# Reading a nanobody interface, mutant by mutant

The target is a plasmid stabilization system protein from Pseudomonadota.

Target sequence: MRLLWRPSAEEDRRAIFLYIATDNIAAAEALDDRIASCARQLLDFPGSGREGRISNTRELVIPGTRYLIVYSASQETTEIIRVLHTAQKWPPDEDSPEN

Starting nanobody, numbered sequentially along its chain: QVQLVESGGGLVQAGGSLRLSCAVSGRNVSNYPMGWFRQAPGKEREFVATIFRGNRYTLYADSVKGRFTISRDTAKNMVFLQMNSLKIEDTALYYCAVILREEGSSVLKPGSYDYWGQGTQVTVSS

The predicted pose of the binder on its target:
Amino acid sequence: MRLLWRPSAEEDRRAIFLYIATDNIAAAEALDDRIASCARQLLDFPGSGREGRISNTRELVIPGTRYLIVYSASQETTEIIRVLHTAQKWPPDEDSPEN
Amino acid sequence: QVQLVESGGGLVQAGGSLRLSCAVSGRNVSNYPMGWFRQAPGKEREFVATIFRGNRYTLYADSVKGRFTISRDTAKNMVFLQMNSLKIEDTALYYCAVILREEGSSVLKPGSYDYWGQGTQVTVSS
Repeated sequence: MRLLWRPSAEEDRRAIFLYIATDNIAAAEALDDRIASCARQLLDFPGSGREGRISNTRELVIPGTRYLIVYSASQETTEIIRVLHTAQKWPPDEDSPEN
Repeated sequence: QVQLVESGGGLVQAGGSLRLSCAVSGRNVSNYPMGWFRQAPGKEREFVATIFRGNRYTLYADSVKGRFTISRDTAKNMVFLQMNSLKIEDTALYYCAVILREEGSSVLKPGSYDYWGQGTQVTVSS
């Protein structure tokens, strides 16, 4: 069983950290640790998220925060697709570049 | 007690490169944010770059992004600033610094940093 981070999820994680860290380093570190911990728990409990808004994905709200993890799970791999603030628009607008 | 000592400054032509080093003694600081600031004559000390706990994330001032790279050697308790494509406006006294307190800290503000080195001069000529 493997945990993979899609480049988009790694960038989400970085952007969240840096946004918070400019004002509160301890809060940024605590949230980043929480994101990593929740992602690891999906290896053991891949069904703990809800059915995602995009086909073949699931979404896990990180307890005690306003962030969620968008992921997919197979028998061998859990892939973290995005890490989003719950106020962010998801899925992306139709006029966004498809990648 | 923590001491920071910068080295690697000097005179370099525009377009050139320098690598600054910051040696830290008295305490292992690998799990704390460390940064570089610079101060040109008559100007306030300005943020350049920060490397965060575990070397996982870095932040750069817009003026140096893409040209400068901060890194840390945890085993040697050292932080580095690789400066490429140097410009005349990069001329300044460069300081390294560390944040040891956790609450109420901003990496952009000099007042958030608990210990500072004495600085190393970088002079970029045309």

Every structure and every effect on binding described here is computed, not measured.

## 1. Y57->D + T58->L + L59->Y

What happens when three consecutive residues in the binder's CDR2 loop change together?

Result: Computed binding goes down sharply, and the mutant has no reliable docking position. Originally, Y57 lies against target R14, F17 and D32 and hydrogen-bonds to R13 and D32, L59 meets target L18, and T58 only grazes the surface. Aspartate removes a ring and could repel D32, but no single change can be blamed. The starting design remains the current lead.

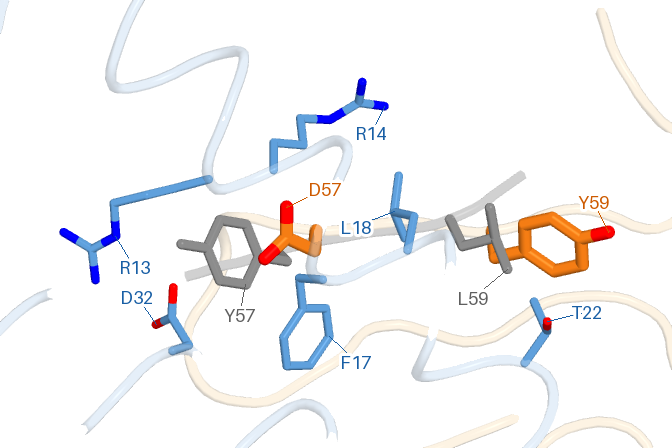
Y57->D and L59->Y near target R13, R14, F17, L18 and D32, with old side chains gray, new ones orange and target residues blue. The close-ups each come from a single predicted structure, whose polar contacts are dashed; the text goes by what most predictions agree on, which may be fewer bonds.

## 2. T58->P

Can this CDR2 position take a proline?

Result: The change is predicted to weaken binding greatly. T58 only brushes target R14 and L18, and proline makes no lasting contact. Elsewhere, binder F52 and R56 gain contacts, while S105 loses its backbone hydrogen bond to target I25. Proline's rigid backbone may distort the loop and shift the whole fit.

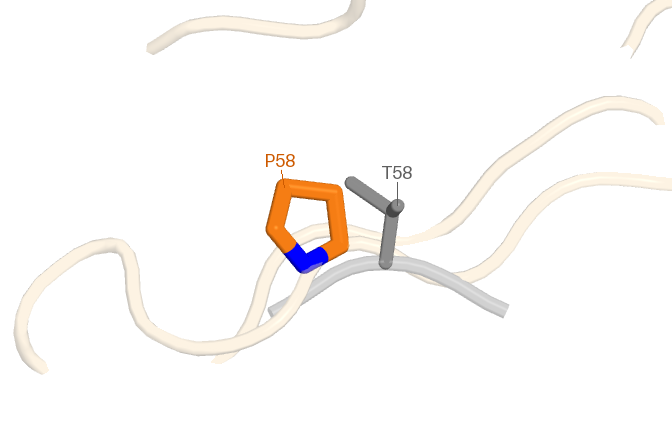
T58->P, with no target residue near enough to draw.

## 3. Y57->R

How does a positive charge fare in place of this tyrosine?

Result: Expected affinity falls steeply, and no dependable pose emerges. Arginine could in principle pair with target D32, but it would also sit near target R13 and R14. Charge repulsion and the loss of the ring against F17 are plausible causes.

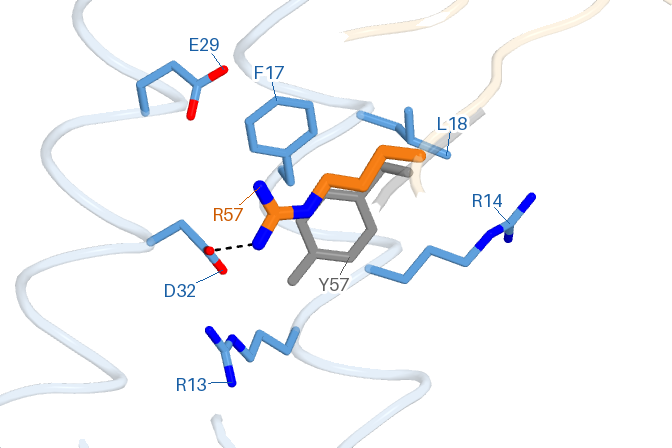
Y57->R beside target R13, R14, F17 and D32.

## 4. V107->R

Does arginine suit this position in the binder's CDR3 loop?

Result: It is predicted to weaken binding. Valine rests against target I25, whereas arginine reaches target D23 and forms a salt bridge. An exposed charge pair often earns little in water, and this one apparently does not pay for placing a long side chain here.

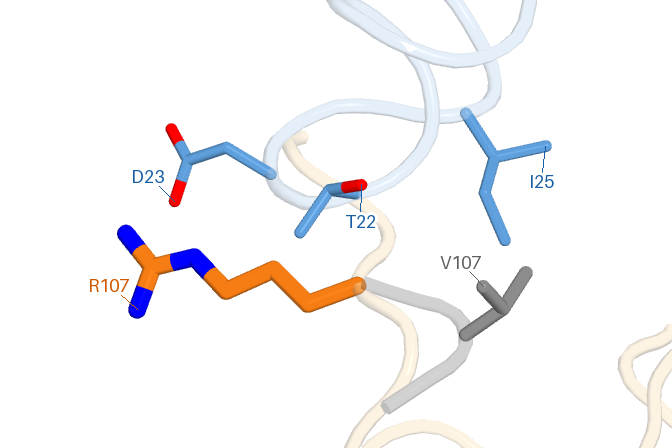
V107->R with target T22, D23 and I25, the old binder overlaid on the new pose.

## 5. P33->L + R56->H + L108->V

What follows from one change in each of the three CDR loops?

Result: Computed binding drops a long way. Binder L33 and V108 keep their predecessors' contacts with target I25 and T22. H56, however, loses arginine's salt bridge to target D32, and binder R53 loses its bridge to target D33. A looser hold on these acidic residues may explain the drop, although the three changes cannot be separated.

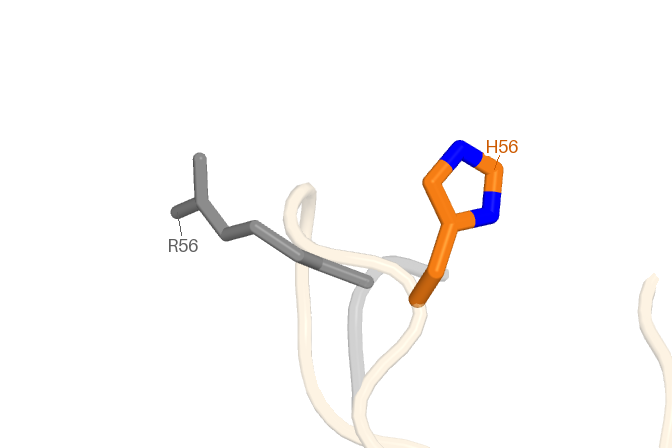
R56->H, with the old binder overlaid on the new pose and no target residue close enough to show.

## 6. V107->A

What if the side chain at 107 shrinks instead?

Result: This change is expected to enhance affinity. In place of valine's contact with target I25, alanine makes a backbone-to-backbone hydrogen bond with target A21, and binder F52 now reaches I25. The smaller side chain probably lets the loop settle closer to the helix. This mutant becomes the current lead, and A107 carries forward.

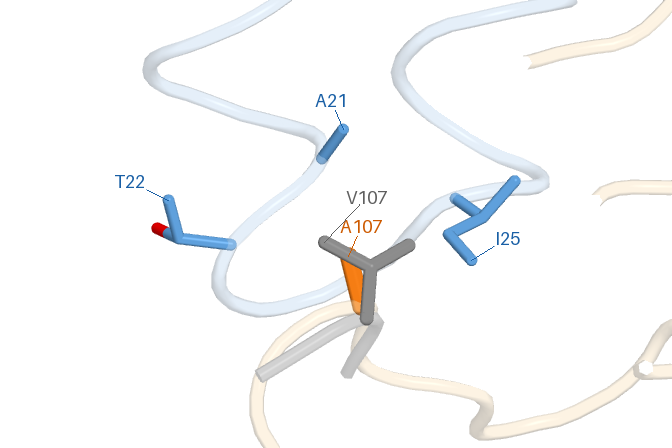
V107->A beside target A21, T22 and I25.

## 7. R53->H + Y57->G + L59->F

How does CDR2 respond to histidine, glycine and phenylalanine at these positions?

Result: The combination is predicted to weaken binding severely. R53's salt bridges to target E29 and D33 give way to a hydrogen bond with E29. Glycine surrenders tyrosine's contacts with target R14, F17 and D32, and position 59 moves from target L18 to T22. Binder R56 picks up F17 and E29, seemingly too little to compensate.

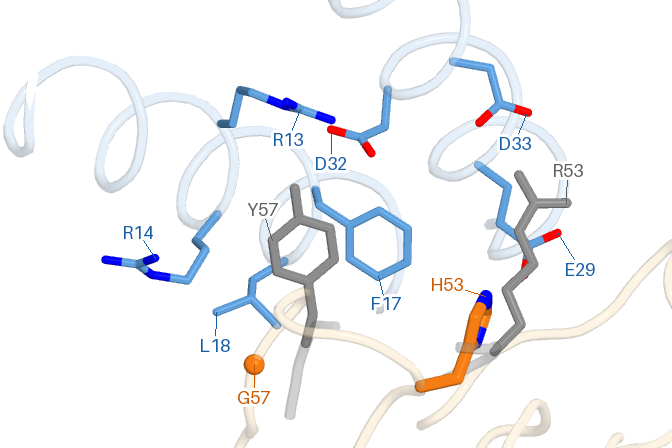
Y57->G and R53->H near target R14, F17, E29, D32 and D33.

## 8. F52->I

Can a branched hydrophobic side chain replace this CDR2 ring?

Result: Computed binding goes down. Phenylalanine spans target F17, L18, A21 and I25, while isoleucine keeps only F17 and I25. Hydrophobicity alone seems insufficient: the side chain also needs the shape to cover this patch.

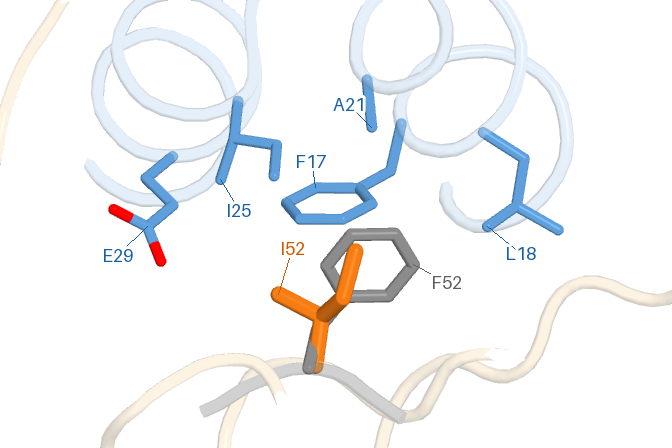
F52->I against target F17, L18, A21 and I25.

## 9. R53->Y

What does trading this arginine for tyrosine do?

Result: It is expected to reduce affinity greatly. Tyrosine is well connected, touching target F17, E29 and D32 and hydrogen-bonding to D33 and the backbone of E29. Yet the salt bridges to E29 and D33 are gone. This acidic stretch appears to value positive charge more than added surface contact.

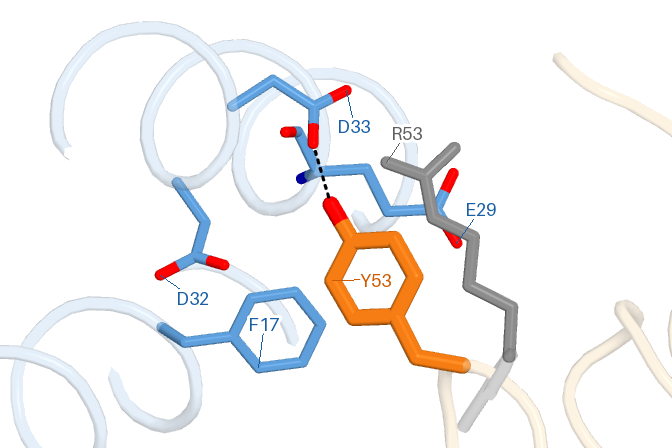
R53->Y with target F17, E29, D32 and D33.

## 10. L59->F + S105->Q + A107->M

Do larger side chains suit these three binder positions?

Result: Together they are predicted to weaken binding. F59 still meets target L18, and Q105 preserves the backbone bond to target I25. M107 touches target T22 but loses alanine's backbone bond to A21. That fits a preference for a small residue at 107, though the other changes may contribute.

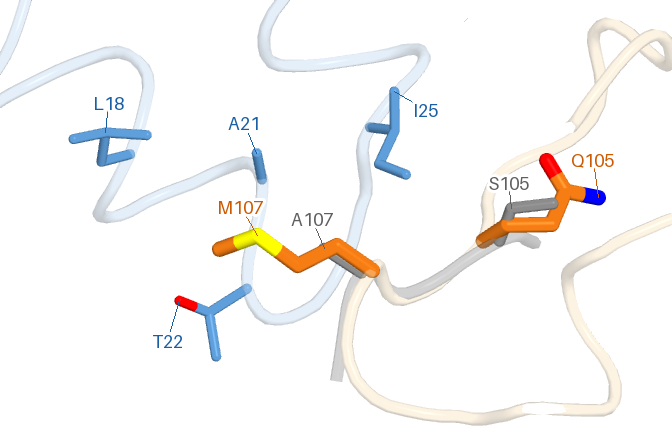
A107->M and S105->Q near target A21, T22 and I25.

## 11. F52->V + Y57->F + L59->W

Can CDR2 swap three side chains for other hydrophobic ones?

Result: Computed binding falls sharply, leaving no trustworthy pose. Valine offers less surface to the patch around target F17, phenylalanine lacks the hydroxyl that could bond to target D32, and tryptophan puts bulk beside target L18. Any of these could be responsible.

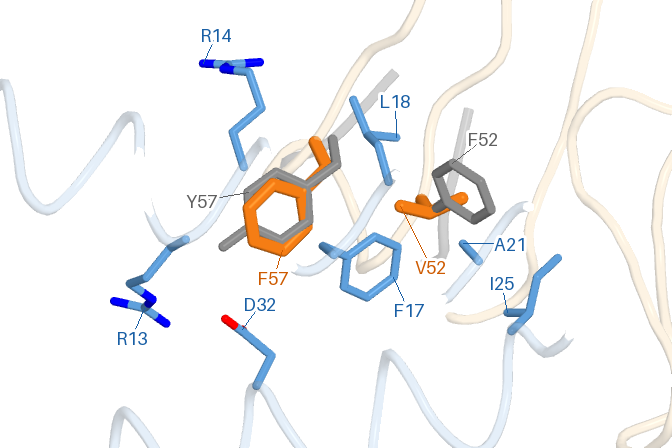
Y57->F and F52->V near target F17, L18, A21, I25 and D32.

## 12. F52->W

How does a larger ring do at position 52?

Result: A large loss of affinity is expected, and the binder finds no convincing placement. Tryptophan may not fit where phenylalanine nestles among target F17, L18, A21 and I25. Taken with the isoleucine mutant, this suggests a site that is particular about both size and shape.

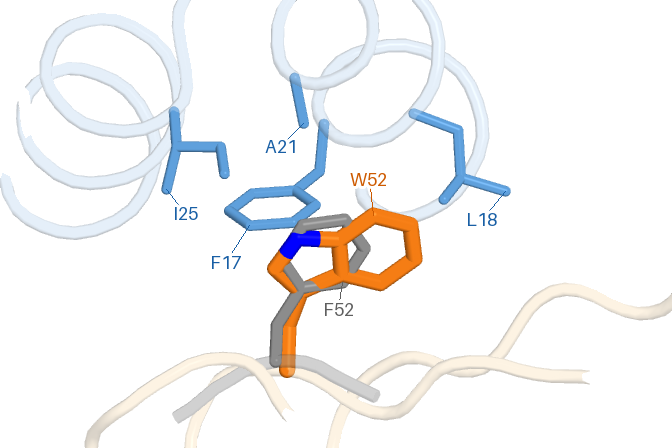
F52->W at target F17, L18, A21 and I25.

## 13. P33->N + R53->K + L108->E

What happens when two nonpolar residues turn polar and an arginine becomes lysine?

Result: Computed binding goes down. Binder N33 and E108 only graze target I25 and T22, where proline and leucine sit snugly. Lysine keeps the salt bridge to target E29 but not the one to D33, perhaps because its charged tip is narrower than arginine's. All three contacts thin out, so the cost may be shared.

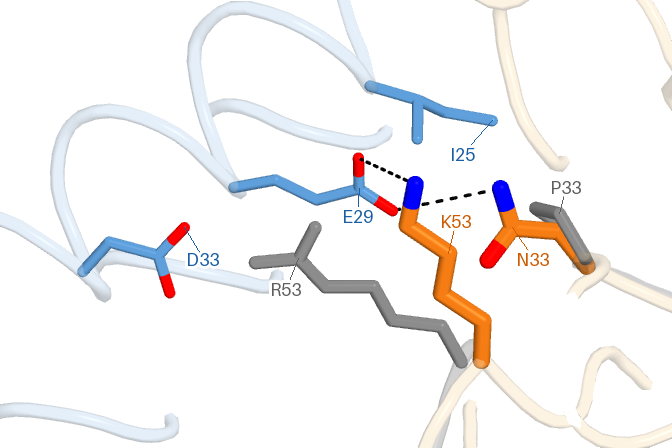
R53->K and P33->N with target I25, E29 and D33.

## 14. L59->I

Does it matter where this CDR2 side chain branches?

Result: The swap is predicted to weaken binding. Leucine rests against target L18, whereas isoleucine merely skims L18 and T22. Branching nearer the backbone probably presents less of the side chain to L18, even though the two residues are equal in size.

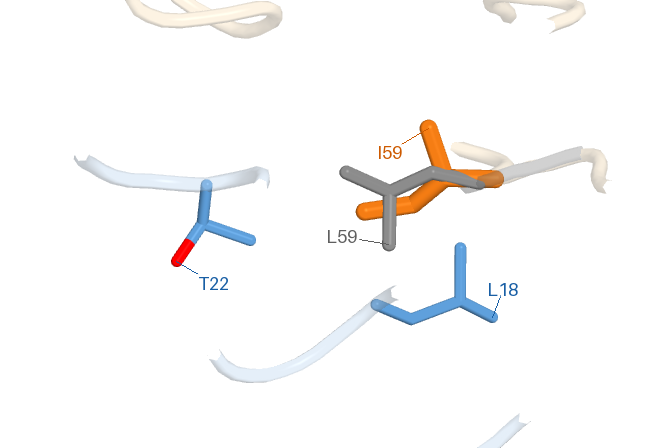
L59->I beside target L18 and T22.

## 15. I99->V

What does trimming one carbon from this CDR3 residue do?

Result: Computed binding goes up. Both side chains make only glancing contact with target I25 in this comparison, so the contacts do not explain the gain. The mutant becomes the current lead, carrying V99 along with A107.

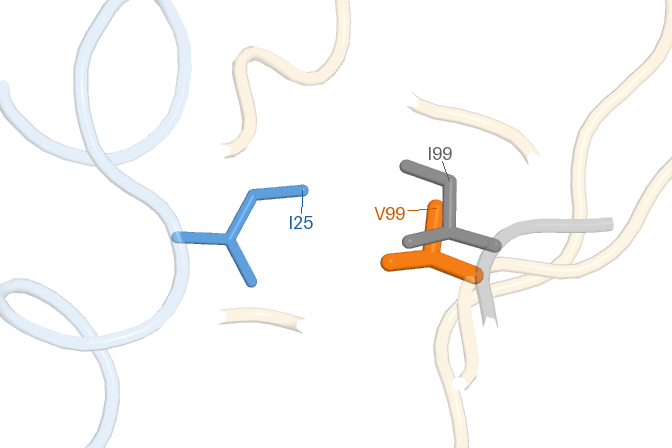
I99->V near target I25.

## 16. R101->N + S105->K + G111->E

How does redistributing charge along CDR3 affect the design?

Result: The set is predicted to strengthen binding. Positions 101 and 111 have no lasting target contact before or after, and K105 keeps serine's backbone bond to target I25. The differences lie nearby: binder E102 and G104 gain backbone hydrogen bonds to target A26 and N24, while S106 loses its contact with D23. The loop may be seated better, but no one change can take the credit. All three enter the current lead.

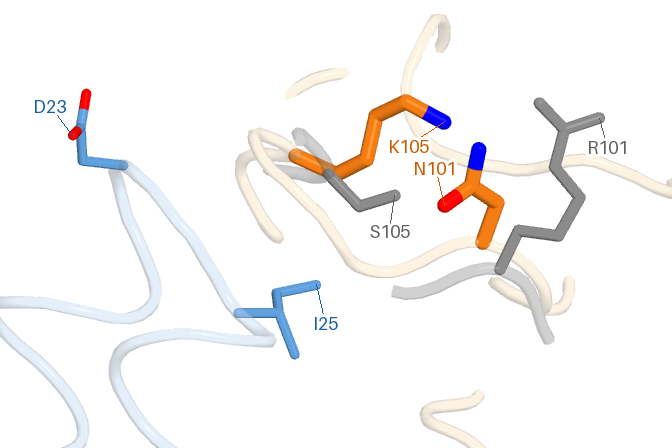
S105->K and R101->N with target D23 and I25.

## 17. F52->Y + E103->P + L108->I

What comes of adding a hydroxyl at 52 alongside two CDR3 changes?

Result: They are expected to reduce affinity substantially. Y52 keeps target F17 and A21 but loses L18 and I25. P103 loosens the contact with target A26, and binder E102 loses its backbone bond there, while I108 still meets target T22. Binder R53 shifts its salt bridge from target E29 to D32. Both loops appear disturbed, so the cause remains uncertain.

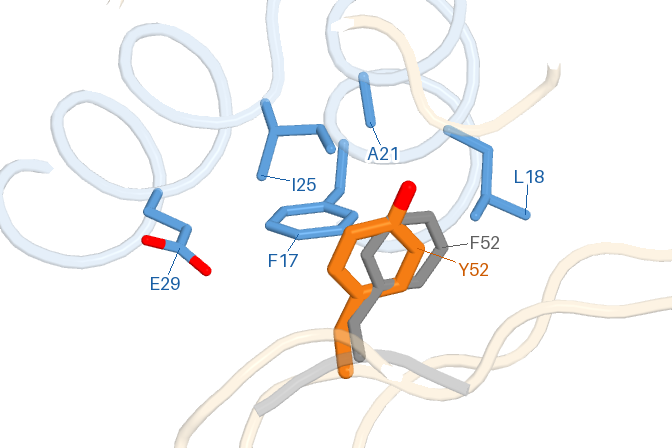
F52->Y among target F17, L18, A21 and I25.

## 18. Y57->M

Can flexible methionine stand in for tyrosine?

Result: Computed binding declines. Methionine still lies against target R14 and F17, but it loses both the contact and the hydrogen bond with target D32. Tyrosine seems to do two jobs, supplying nonpolar surface and a polar tip, and methionine manages only the first.

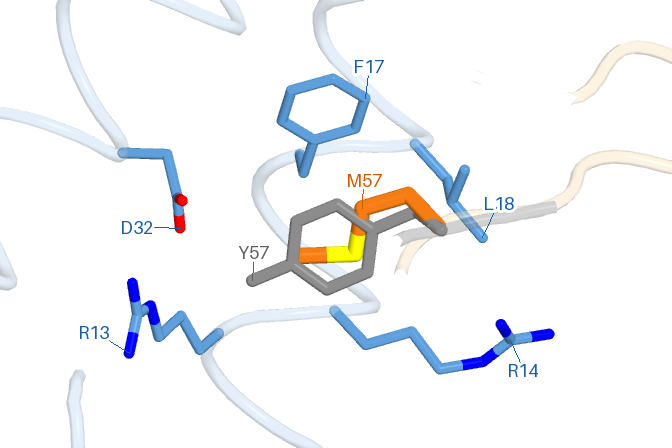
Y57->M near target R14, F17 and D32.

## 19. R53->I + G104->T + A107->W

How do isoleucine in CDR2 and two bulkier CDR3 residues fare?

Result: This mutant is predicted to weaken binding drastically and has no credible pose. Isoleucine cannot form arginine's salt bridges to target E29 and D33. Threonine and tryptophan add bulk where the binder's backbone bonds to target N24 and A21. Lost charge and crowding are both plausible causes.

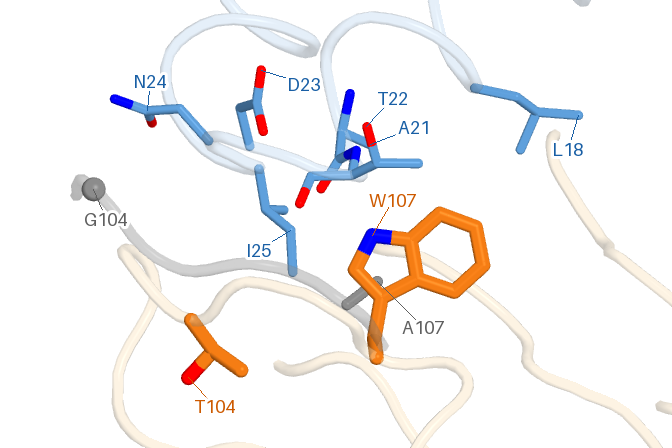
A107->W and G104->T near target A21, T22, N24 and I25.

## The resulting design

The best design overall is mutant 16, which carries I99->V + R101->N + S105->K + V107->A + G111->E. Its predicted binding is far stronger than the starting nanobody's, and its interface is modelled with confidence.

Final sequence: QVQLVESGGGLVQAGGSLRLSCAVSGRNVSNYPMGWFRQAPGKEREFVATIFRGNRYTLYADSVKGRFTISRDTAKNMVFLQMNSLKIEDTALYYCAVVLNEEGKSALKPESYDYWGQGTQVTVSS

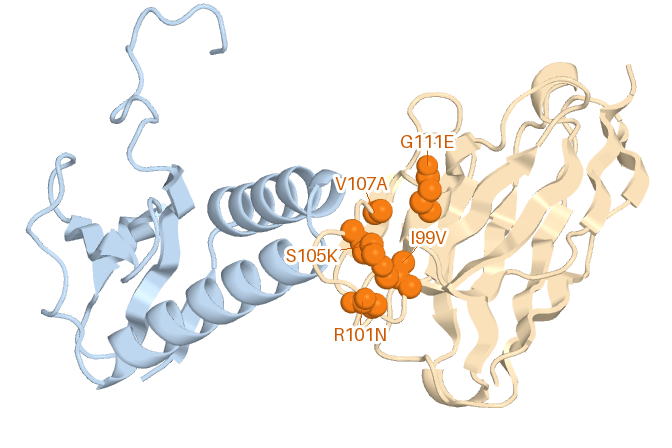
The final complex, with the target pale blue, the binder pale orange and side chains that differ from the start as orange spheres.

## What this target wants from a binder

The predictions favor keeping CDR2's side chains. Binder F52 covers the hydrophobic patch of target F17, L18, A21 and I25, and neither isoleucine nor tryptophan matches it. Y57 combines a ring against target R14 and F17 with a hydrogen bond to D32, and L59 suits target L18. Arginine at 53 pairs with target E29 and D33. R56 pairs with D32 despite the nearby target R13, although it is never changed alone.

In CDR3, the predictions favor a close backbone fit along target residues A21 to A26, with hydrogen bonds from binder E102, G104, K105, S106 and A107. Small alanine is preferred at 107 and valine at 99, while N101, K105 and E111 are supported only as a set. Binder P33 and L108 add nonpolar contacts with target I25 and T22.

The predictions argue against proline at 58, arginine at 57, bulk at 107 and removing the positive charge at 53. They also discourage swapping hydrophobic residues at 52 and 59, where shape appears to count as much as chemistry.